Side-chain substitutions in a nanobody designed against a bacterial DUF3135 domain-containing protein

The target, a DUF3135 domain-containing protein: MQPHTKRQFSPDELSERARRHAMKSRENLQVASRLLELFPQILRSLKKSVSGKGARADREALIHPEYQSKVDQYIQVLGEGLEARIQFETHRMMLQAMQSQNAFHRVLQQKRFSNNPLK

The starting nanobody: QVQLVESGGGLVQTGDSLRLSCAASGRTFSVFNMGWFRQAPGKERELVAAISDKGDKTYYADFAKGRFTISRDNAKNMLYLRMSSLKPEDTAVYYCAASLGFDITPKEEEYEYWGQGTQVTVSS

Predicted structure:
Amino acid sequence: MQPHTKRQFSPDELSERARRHAMKSRENLQVASRLLELFPQILRSLKKSVSGKGARADREALIHPEYQSKVDQYIQVLGEGLEARIQFETHRMMLQAMQSQNAFHRVLQQKRFSNNPLK
Amino acid sequence: QVQLVESGGGLVQTGDSLRLSCAASGRTFSVFNMGWFRQAPGKERELVAAISDKGDKTYYADFAKGRFTISRDNAKNMLYLRMSSLKPEDTAVYYCAASLGFDITPKEEEYEYWGQGTQVTVSS
């Protein structure tokens, strides 16, 4: 692995990357939240469509391929949203560090000009 | 937030065909059931057609059966409505809409996301 080949991003590039990750995170997590709210409704619908009653119908609904397909959709959407949230936070922290570094360098330059002896 | 943008509307003549497109933003398109709705001046918005998230189930309003075809391309985040044998009664604003419900539905209130609409005008 050659980690030395990673290019440094400019503040504008970091800001744009953070924005894209934030938008993806917000969309995915919102959709995941809405999917999660639908599971009780989905299970009720599937219980009516399976043979059997009571605990057997409950169990048959939970293992139903259509229910499992929705669970898989939820997990994937949530996972992609959480990953995007992590990427957003990472890029935001990198931008803050770079901006603090730049501010520090400007203060040092101003102190050299201010302390420049005319004496 | 999911964004939907319709296109392909316009002025056509009776008997013409027209294909409407709906572009969806983001990577969540494939989890939504989709529908096309229309609203003529002075009338309530009504379902034209609906399609399931996987594209394996469809529903058509009676006026659309045999003339309109709904389809989707999940790889391109696109929803389509091919309209043929158009009549002046088909004149309306057409909307693309998305729902997270378990099954496709004709009920407008179960669609959570809506496009801005595209005008279709069918002249005599």

The site is a helical surface of the target, formed by residues from R20 to L46 and from E66 to E80. Numbering is sequential along each chain and follows no antibody scheme. Every structure and binding effect described here is a computational prediction, not a measurement. All substitutions are in the binder, and each variant is compared with the parent sequence, the best design so far.

Is it true that F102E, in CDR3, would leave binding unaffected?

Result: No, predicted binding drops sharply, and the variant has no reliable bound structure. F102 rests against the target's I42, L46 and E66. Glutamate probably suits neither the hydrophobic pair nor the neighbouring acid.

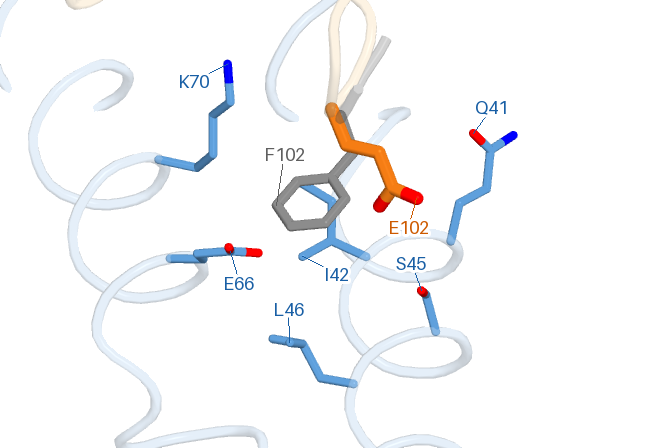
F102E near target I42, L46 and E66, with the old side chain gray, the new one orange and target residues blue. Dashes in these pictures mark polar contacts in a single prediction; a bond that most other predictions lack is treated as absent in the text.

Suppose F32W in CDR1 and L100E in CDR3 were introduced. What would happen to binding?

Result: It is predicted to weaken greatly, with no dependable placement. F32 touches target V31, while L100 lies against target V31, R34 and L35. Extra bulk or a charge on this largely nonpolar patch could be responsible.

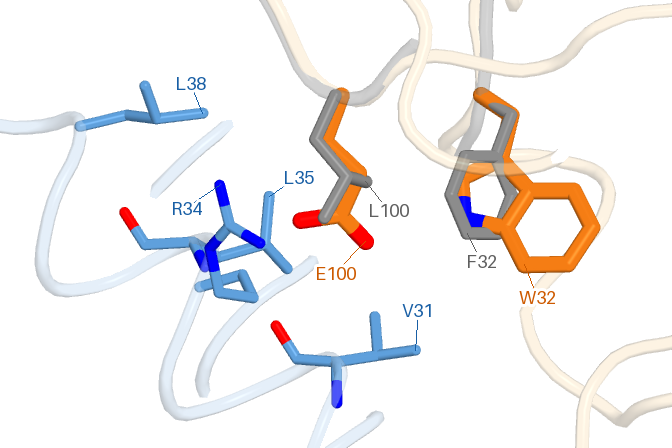
F32W and L100E laid onto the parent's pose, near target V31, R34 and L35.

Do L100D and Y113H, both in CDR3, reduce binding?

Result: Yes, the predicted loss is large, and the binder finds no settled position. Y113 has no steady target contact, so suspicion falls on aspartate, which cannot supply leucine's hydrophobic packing, though the two are not tested apart.

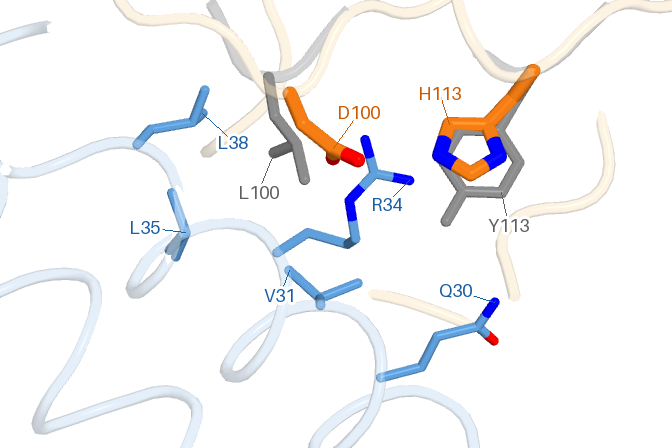
L100D and Y113H laid onto the parent's pose, near target V31, R34 and L35.

How would D53E in CDR2 and E112D in CDR3 change engagement with the target?

Result: They weaken predicted engagement. D53 forms a salt bridge with target K70 and a hydrogen bond to target Q73, whereas the longer E53 only grazes Q73. Binder K54 also loses its hydrogen bond to target S69. D112 keeps the salt bridge to target R34, though not E112's packing there.

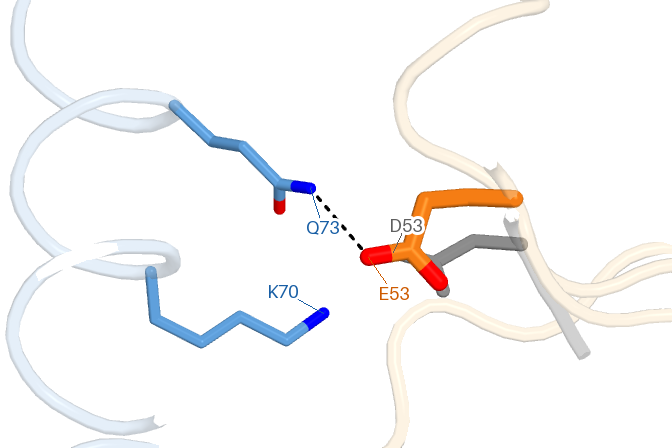
D53E beside target K70 and Q73.

Does V31L, in CDR1, rate as positive, negative or null for affinity?

Result: Strongly negative in the prediction, with no trustworthy complex. The binder's V31 sits against target Q73. Leucine is also hydrophobic but longer, which suggests a close fit with little spare room.

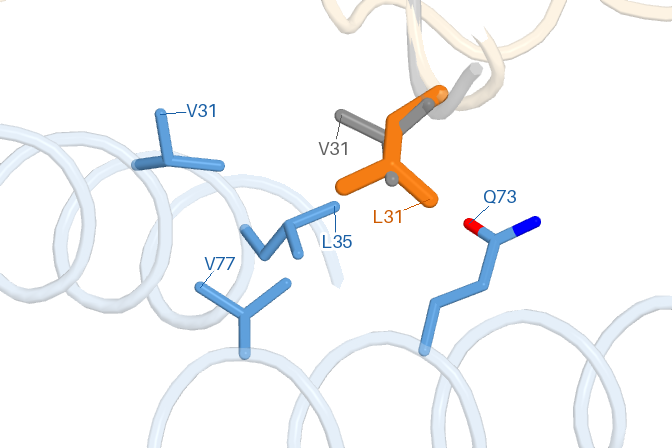
Binder V31L near target V31, L35, Q73 and V77.

Is it true that T28D in CDR1 and Y113R would leave binding unaffected?

Result: No, computed binding falls steeply and the placement becomes uncertain. T28 hydrogen-bonds to target E27 and touches target V31. Aspartate would face a like charge there, although R113 may share the blame.

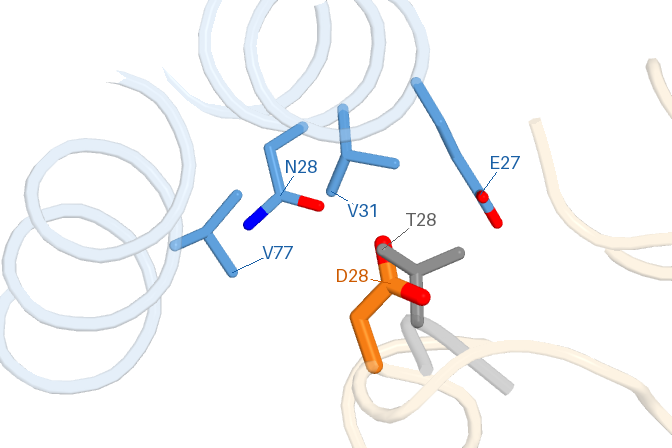
T28D near target E27, N28 and V31.

Suppose K54T in CDR2 and Y113E were introduced. What would happen to binding?

Result: It is expected to weaken greatly, and no convincing complex forms. Threonine may be too short to keep K54's hydrogen bond to target S69, but the parent's contacts do not readily explain so large a loss.

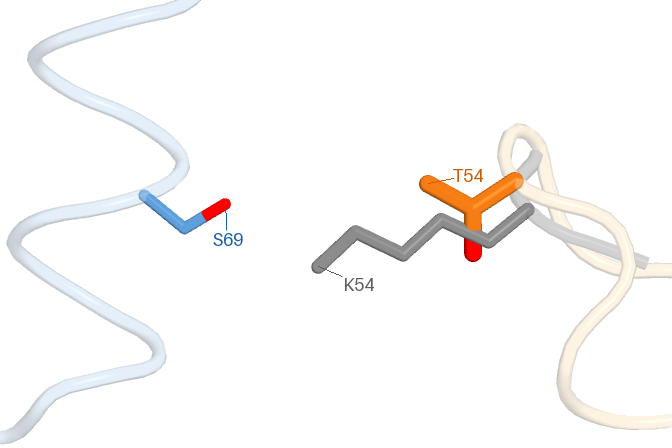
K54T beside target S69.

Do V31E and L100N reduce binding?

Result: Yes, severely in the prediction, leaving the bound position undefined. Both replace hydrophobic side chains with polar ones, V31 against target Q73 and L100 against target V31, R34 and L35. Either could account for the loss.

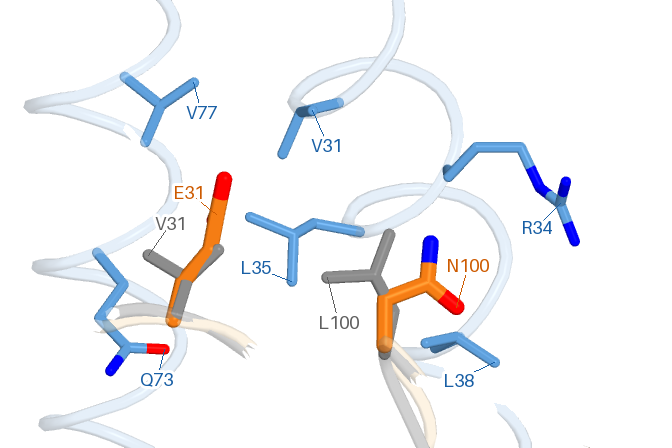
V31E and L100N laid onto the parent's pose, near target V31, R34, L35 and Q73.

How would D53N change engagement?

Result: It weakens modelled engagement. Asparagine has aspartate's size without its charge. The salt bridge to target K70 disappears, and the hydrogen bond to target Q73 fades to a glancing touch. Taken with D53E, this suggests that both charge and length matter.

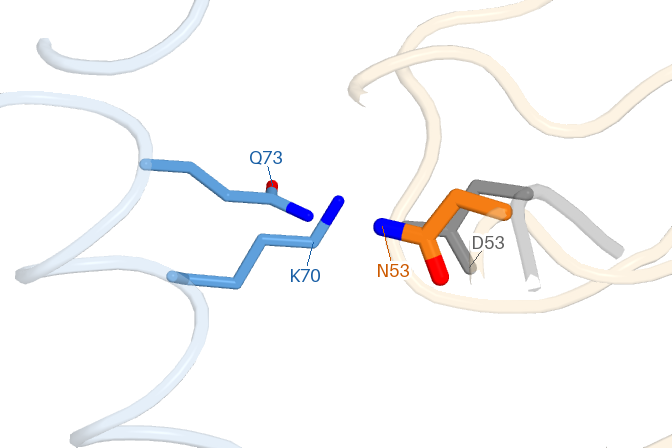
D53N beside target K70 and Q73.

Do S30R in CDR1 and E112D rate as positive, negative or null?

Result: Null, most likely, for predicted affinity. S30 hardly reaches target Q73, while R30 forms a salt bridge with target E80. D112 again holds its bridge to target R34 but gives up packing. The effects may be small or may cancel, and the parent sequence stays.

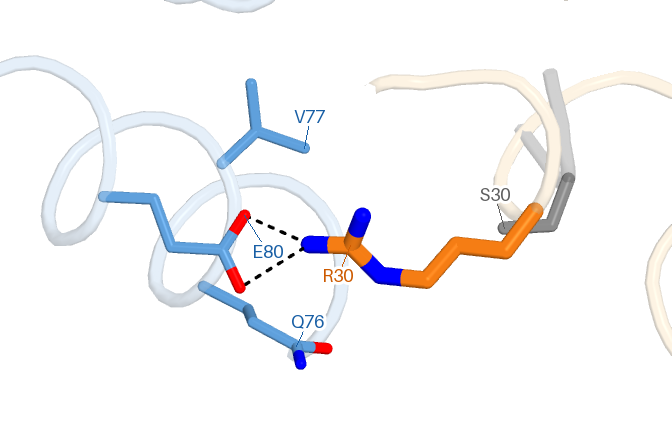
S30R near target Q76, V77 and E80.

Is it true that T28K and E112Y would leave binding unaffected?

Result: No, predicted binding is far weaker, with no credible bound arrangement. Tyrosine cannot keep E112's salt bridge to target R34. Lysine complements the charge of target E27 but may be too long for threonine's place.

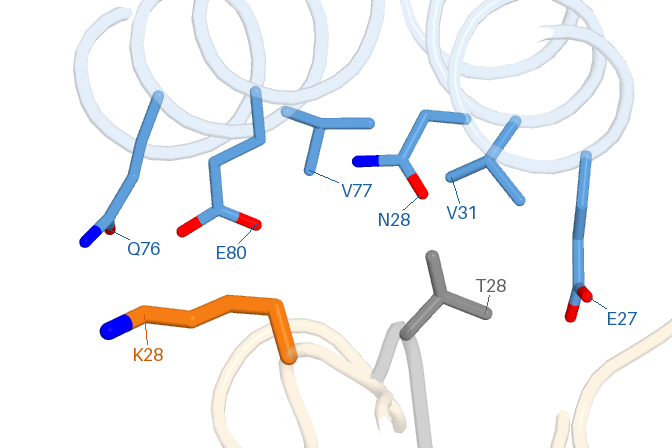
T28K near target E27, N28 and V31.

Suppose D103R and Y113D, both in CDR3, were introduced. What would happen to binding?

Result: It is predicted to improve. Neither original residue has a steady target contact. R103 now forms a salt bridge with target E66, and D113 with target R34, while binder V2 loses its packing on target E27. Matching charges plausibly explain the gain, though neither substitution is isolated. Both enter the parent sequence.

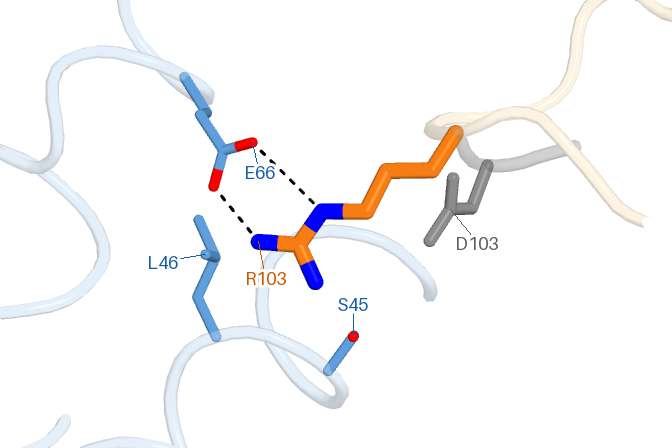
D103R near target S45, L46 and E66.

Does R27Y, in CDR1, reduce binding?

Result: No, it increases predicted binding. R27 holds a positive charge close to target K24. Tyrosine removes that likely repulsion, keeps the backbone hydrogen bond to target E27, and lays its ring against target M23, K24 and E27. Binder T28 also gains a backbone hydrogen bond to E27. Y27 is carried forward.

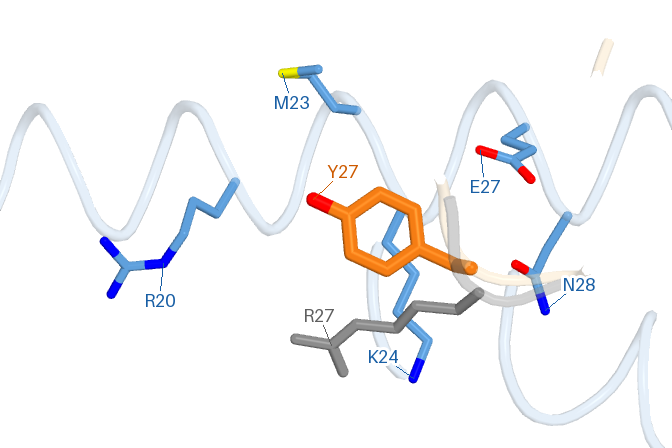
R27Y near target M23, K24 and E27.

How would L100P and G101R, in CDR3, change engagement?

Result: They greatly weaken computed engagement, and the binder cannot be placed reliably. The parent has L100 against target V31, R34 and L35, and a backbone hydrogen bond from G101 to target K70. Proline may distort the loop, and arginine may not fit where glycine sits.

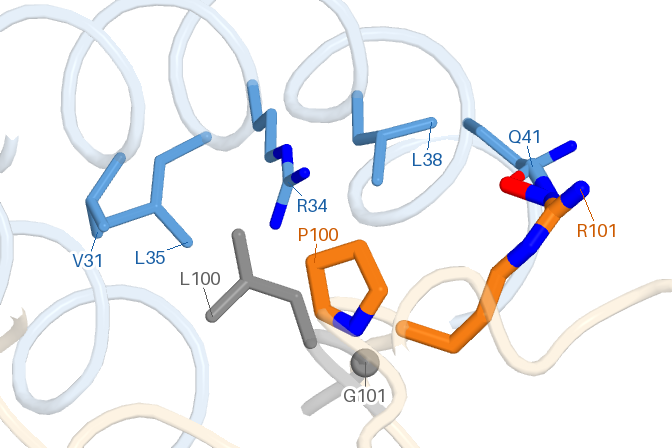
L100P and G101R near target V31, R34, L35 and L38.

Do G26E in CDR1 and F102L rate as positive, negative or null?

Result: Positive for predicted affinity. In this parent F102 contacts target I42, S45, E66 and K70, and L102 trades S45 for the hydrophobic L46. G26 only brushes target E27, and E26 has no steady contact. Binder S25 gains a hydrogen bond to E27 and L100 a backbone one to K70, while Y27 loses its backbone bond to E27. Leucine may fit better, but both loops change contacts, so credit stays with the pair. Both join the parent sequence.

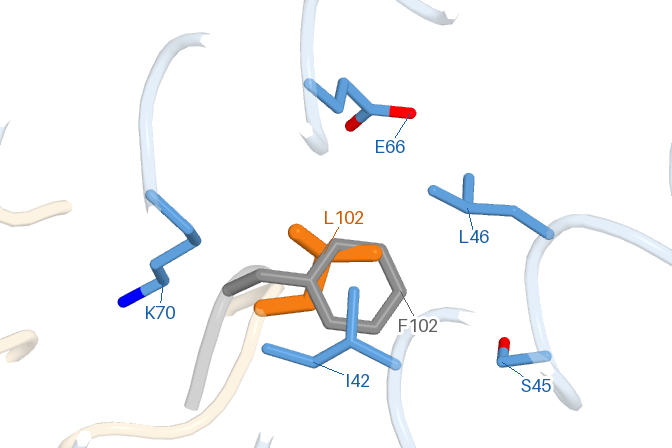
F102L near target I42, S45, L46, E66 and K70.

Is it true that L100I and G101A would leave binding unaffected?

Result: No, modelled binding drops. I100 keeps target R34, L35 and the backbone bond to K70, but exchanges target V31 for L38. A101 loses glycine's backbone bond to K70 and only skims L38 and K70, and binder L102 leaves target L46. The loop seems sensitive even to small changes of shape.

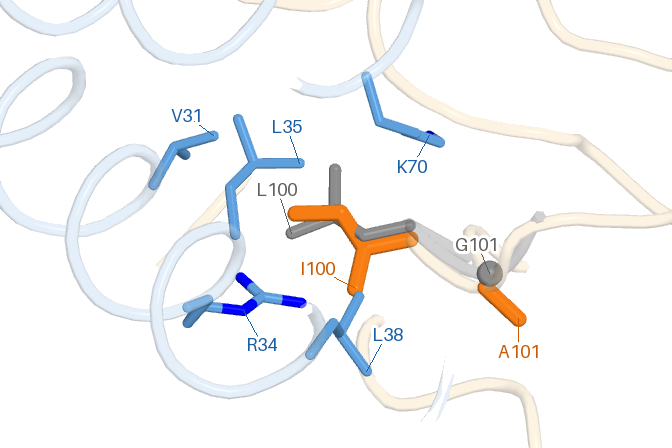
L100I and G101A near target V31, R34, L35, L38 and K70.

Suppose T28Y and F32Y were introduced. What would happen to binding?

Result: It is predicted to weaken greatly. T28 hydrogen-bonds to target E27 through side chain and backbone, and nestles against target E27, N28 and V31. Y28 retains only N28. Y32 swaps packing on target V31 for a hydrogen bond to R34. Binder S25 and Y27 also lose hold of target E27 and M23 respectively, suggesting that the added bulk displaces CDR1.

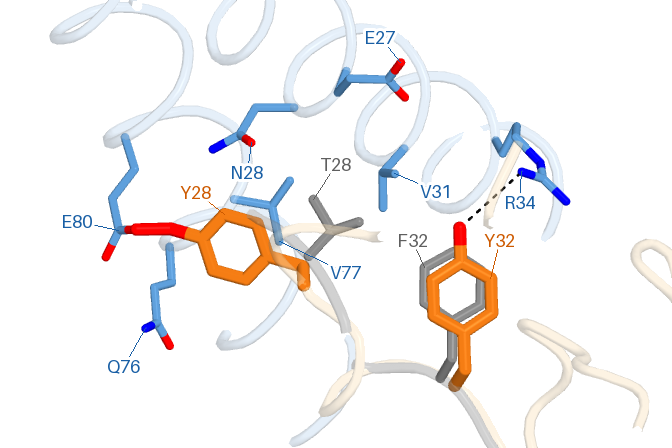
T28Y and F32Y near target E27, N28, V31 and R34.

Do Y27D and T28I reduce binding?

Result: Yes, they reduce predicted binding. D27 forms a salt bridge with target K24 but gives up the ring's packing on target M23, K24 and E27. I28 touches target V31 and V77 but loses threonine's hydrogen bonds to E27. Binder E26 also comes against E27, a like charge. The new bridge apparently cannot repay these losses.

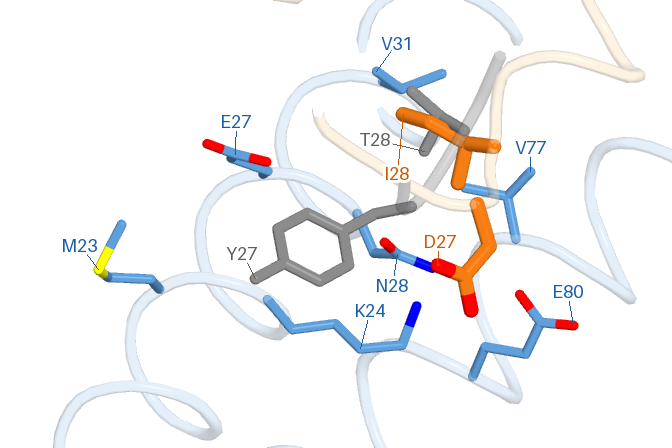
Y27D and T28I near target M23, K24, E27, V31 and V77.

The best design carries G26E, R27Y, F102L, D103R and Y113D. It is predicted to bind far better than the start, with a confidently modelled interface.

Its sequence: QVQLVESGGGLVQTGDSLRLSCAASEYTFSVFNMGWFRQAPGKERELVAAISDKGDKTYYADFAKGRFTISRDNAKNMLYLRMSSLKPEDTAVYYCAASLGLRITPKEEEYEDWGQGTQVTVSS

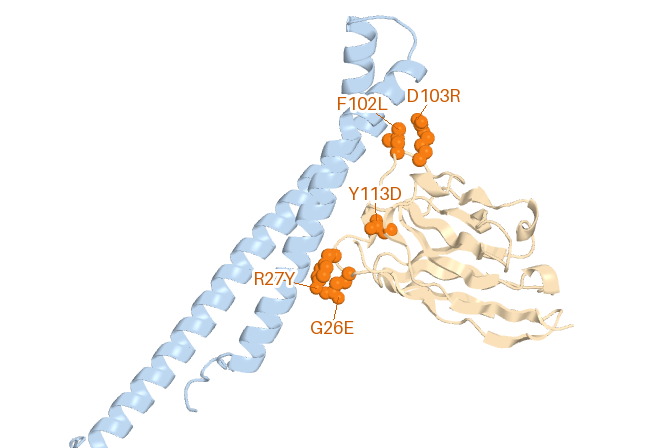
The final complex, with the target pale blue, the binder pale orange and the side chains that differ from the start as orange spheres.

The predictions favor a hydrophobic centre in CDR3, with leucine at 100 on target V31, R34 and L35, and leucine at 102 on target I42 and L46. Between them they favor glycine at 101, whose backbone bonds to target K70. Around this centre they favor complementary charges: arginine at 103 for target E66, and acids at 112 and 113 for target R34. In CDR2, the preference is aspartate at 53, beside target Q73.

In CDR1, they favor tyrosine at 27 across target M23, K24 and E27, and a small hydroxyl-bearing threonine at 28 bonding to E27, joined by framework S25. Binder V31 and F32 supply compact nonpolar contacts with target Q73 and V31 respectively.

They disfavor acid at 102, polar residues or proline at 100, larger side chains at 28, 31, 32 and 101, and positive charge facing target K24, though several of these preferences rest on paired substitutions. A new salt bridge is not enough in itself, and appears most useful where it leaves existing packing and hydrogen bonds largely intact.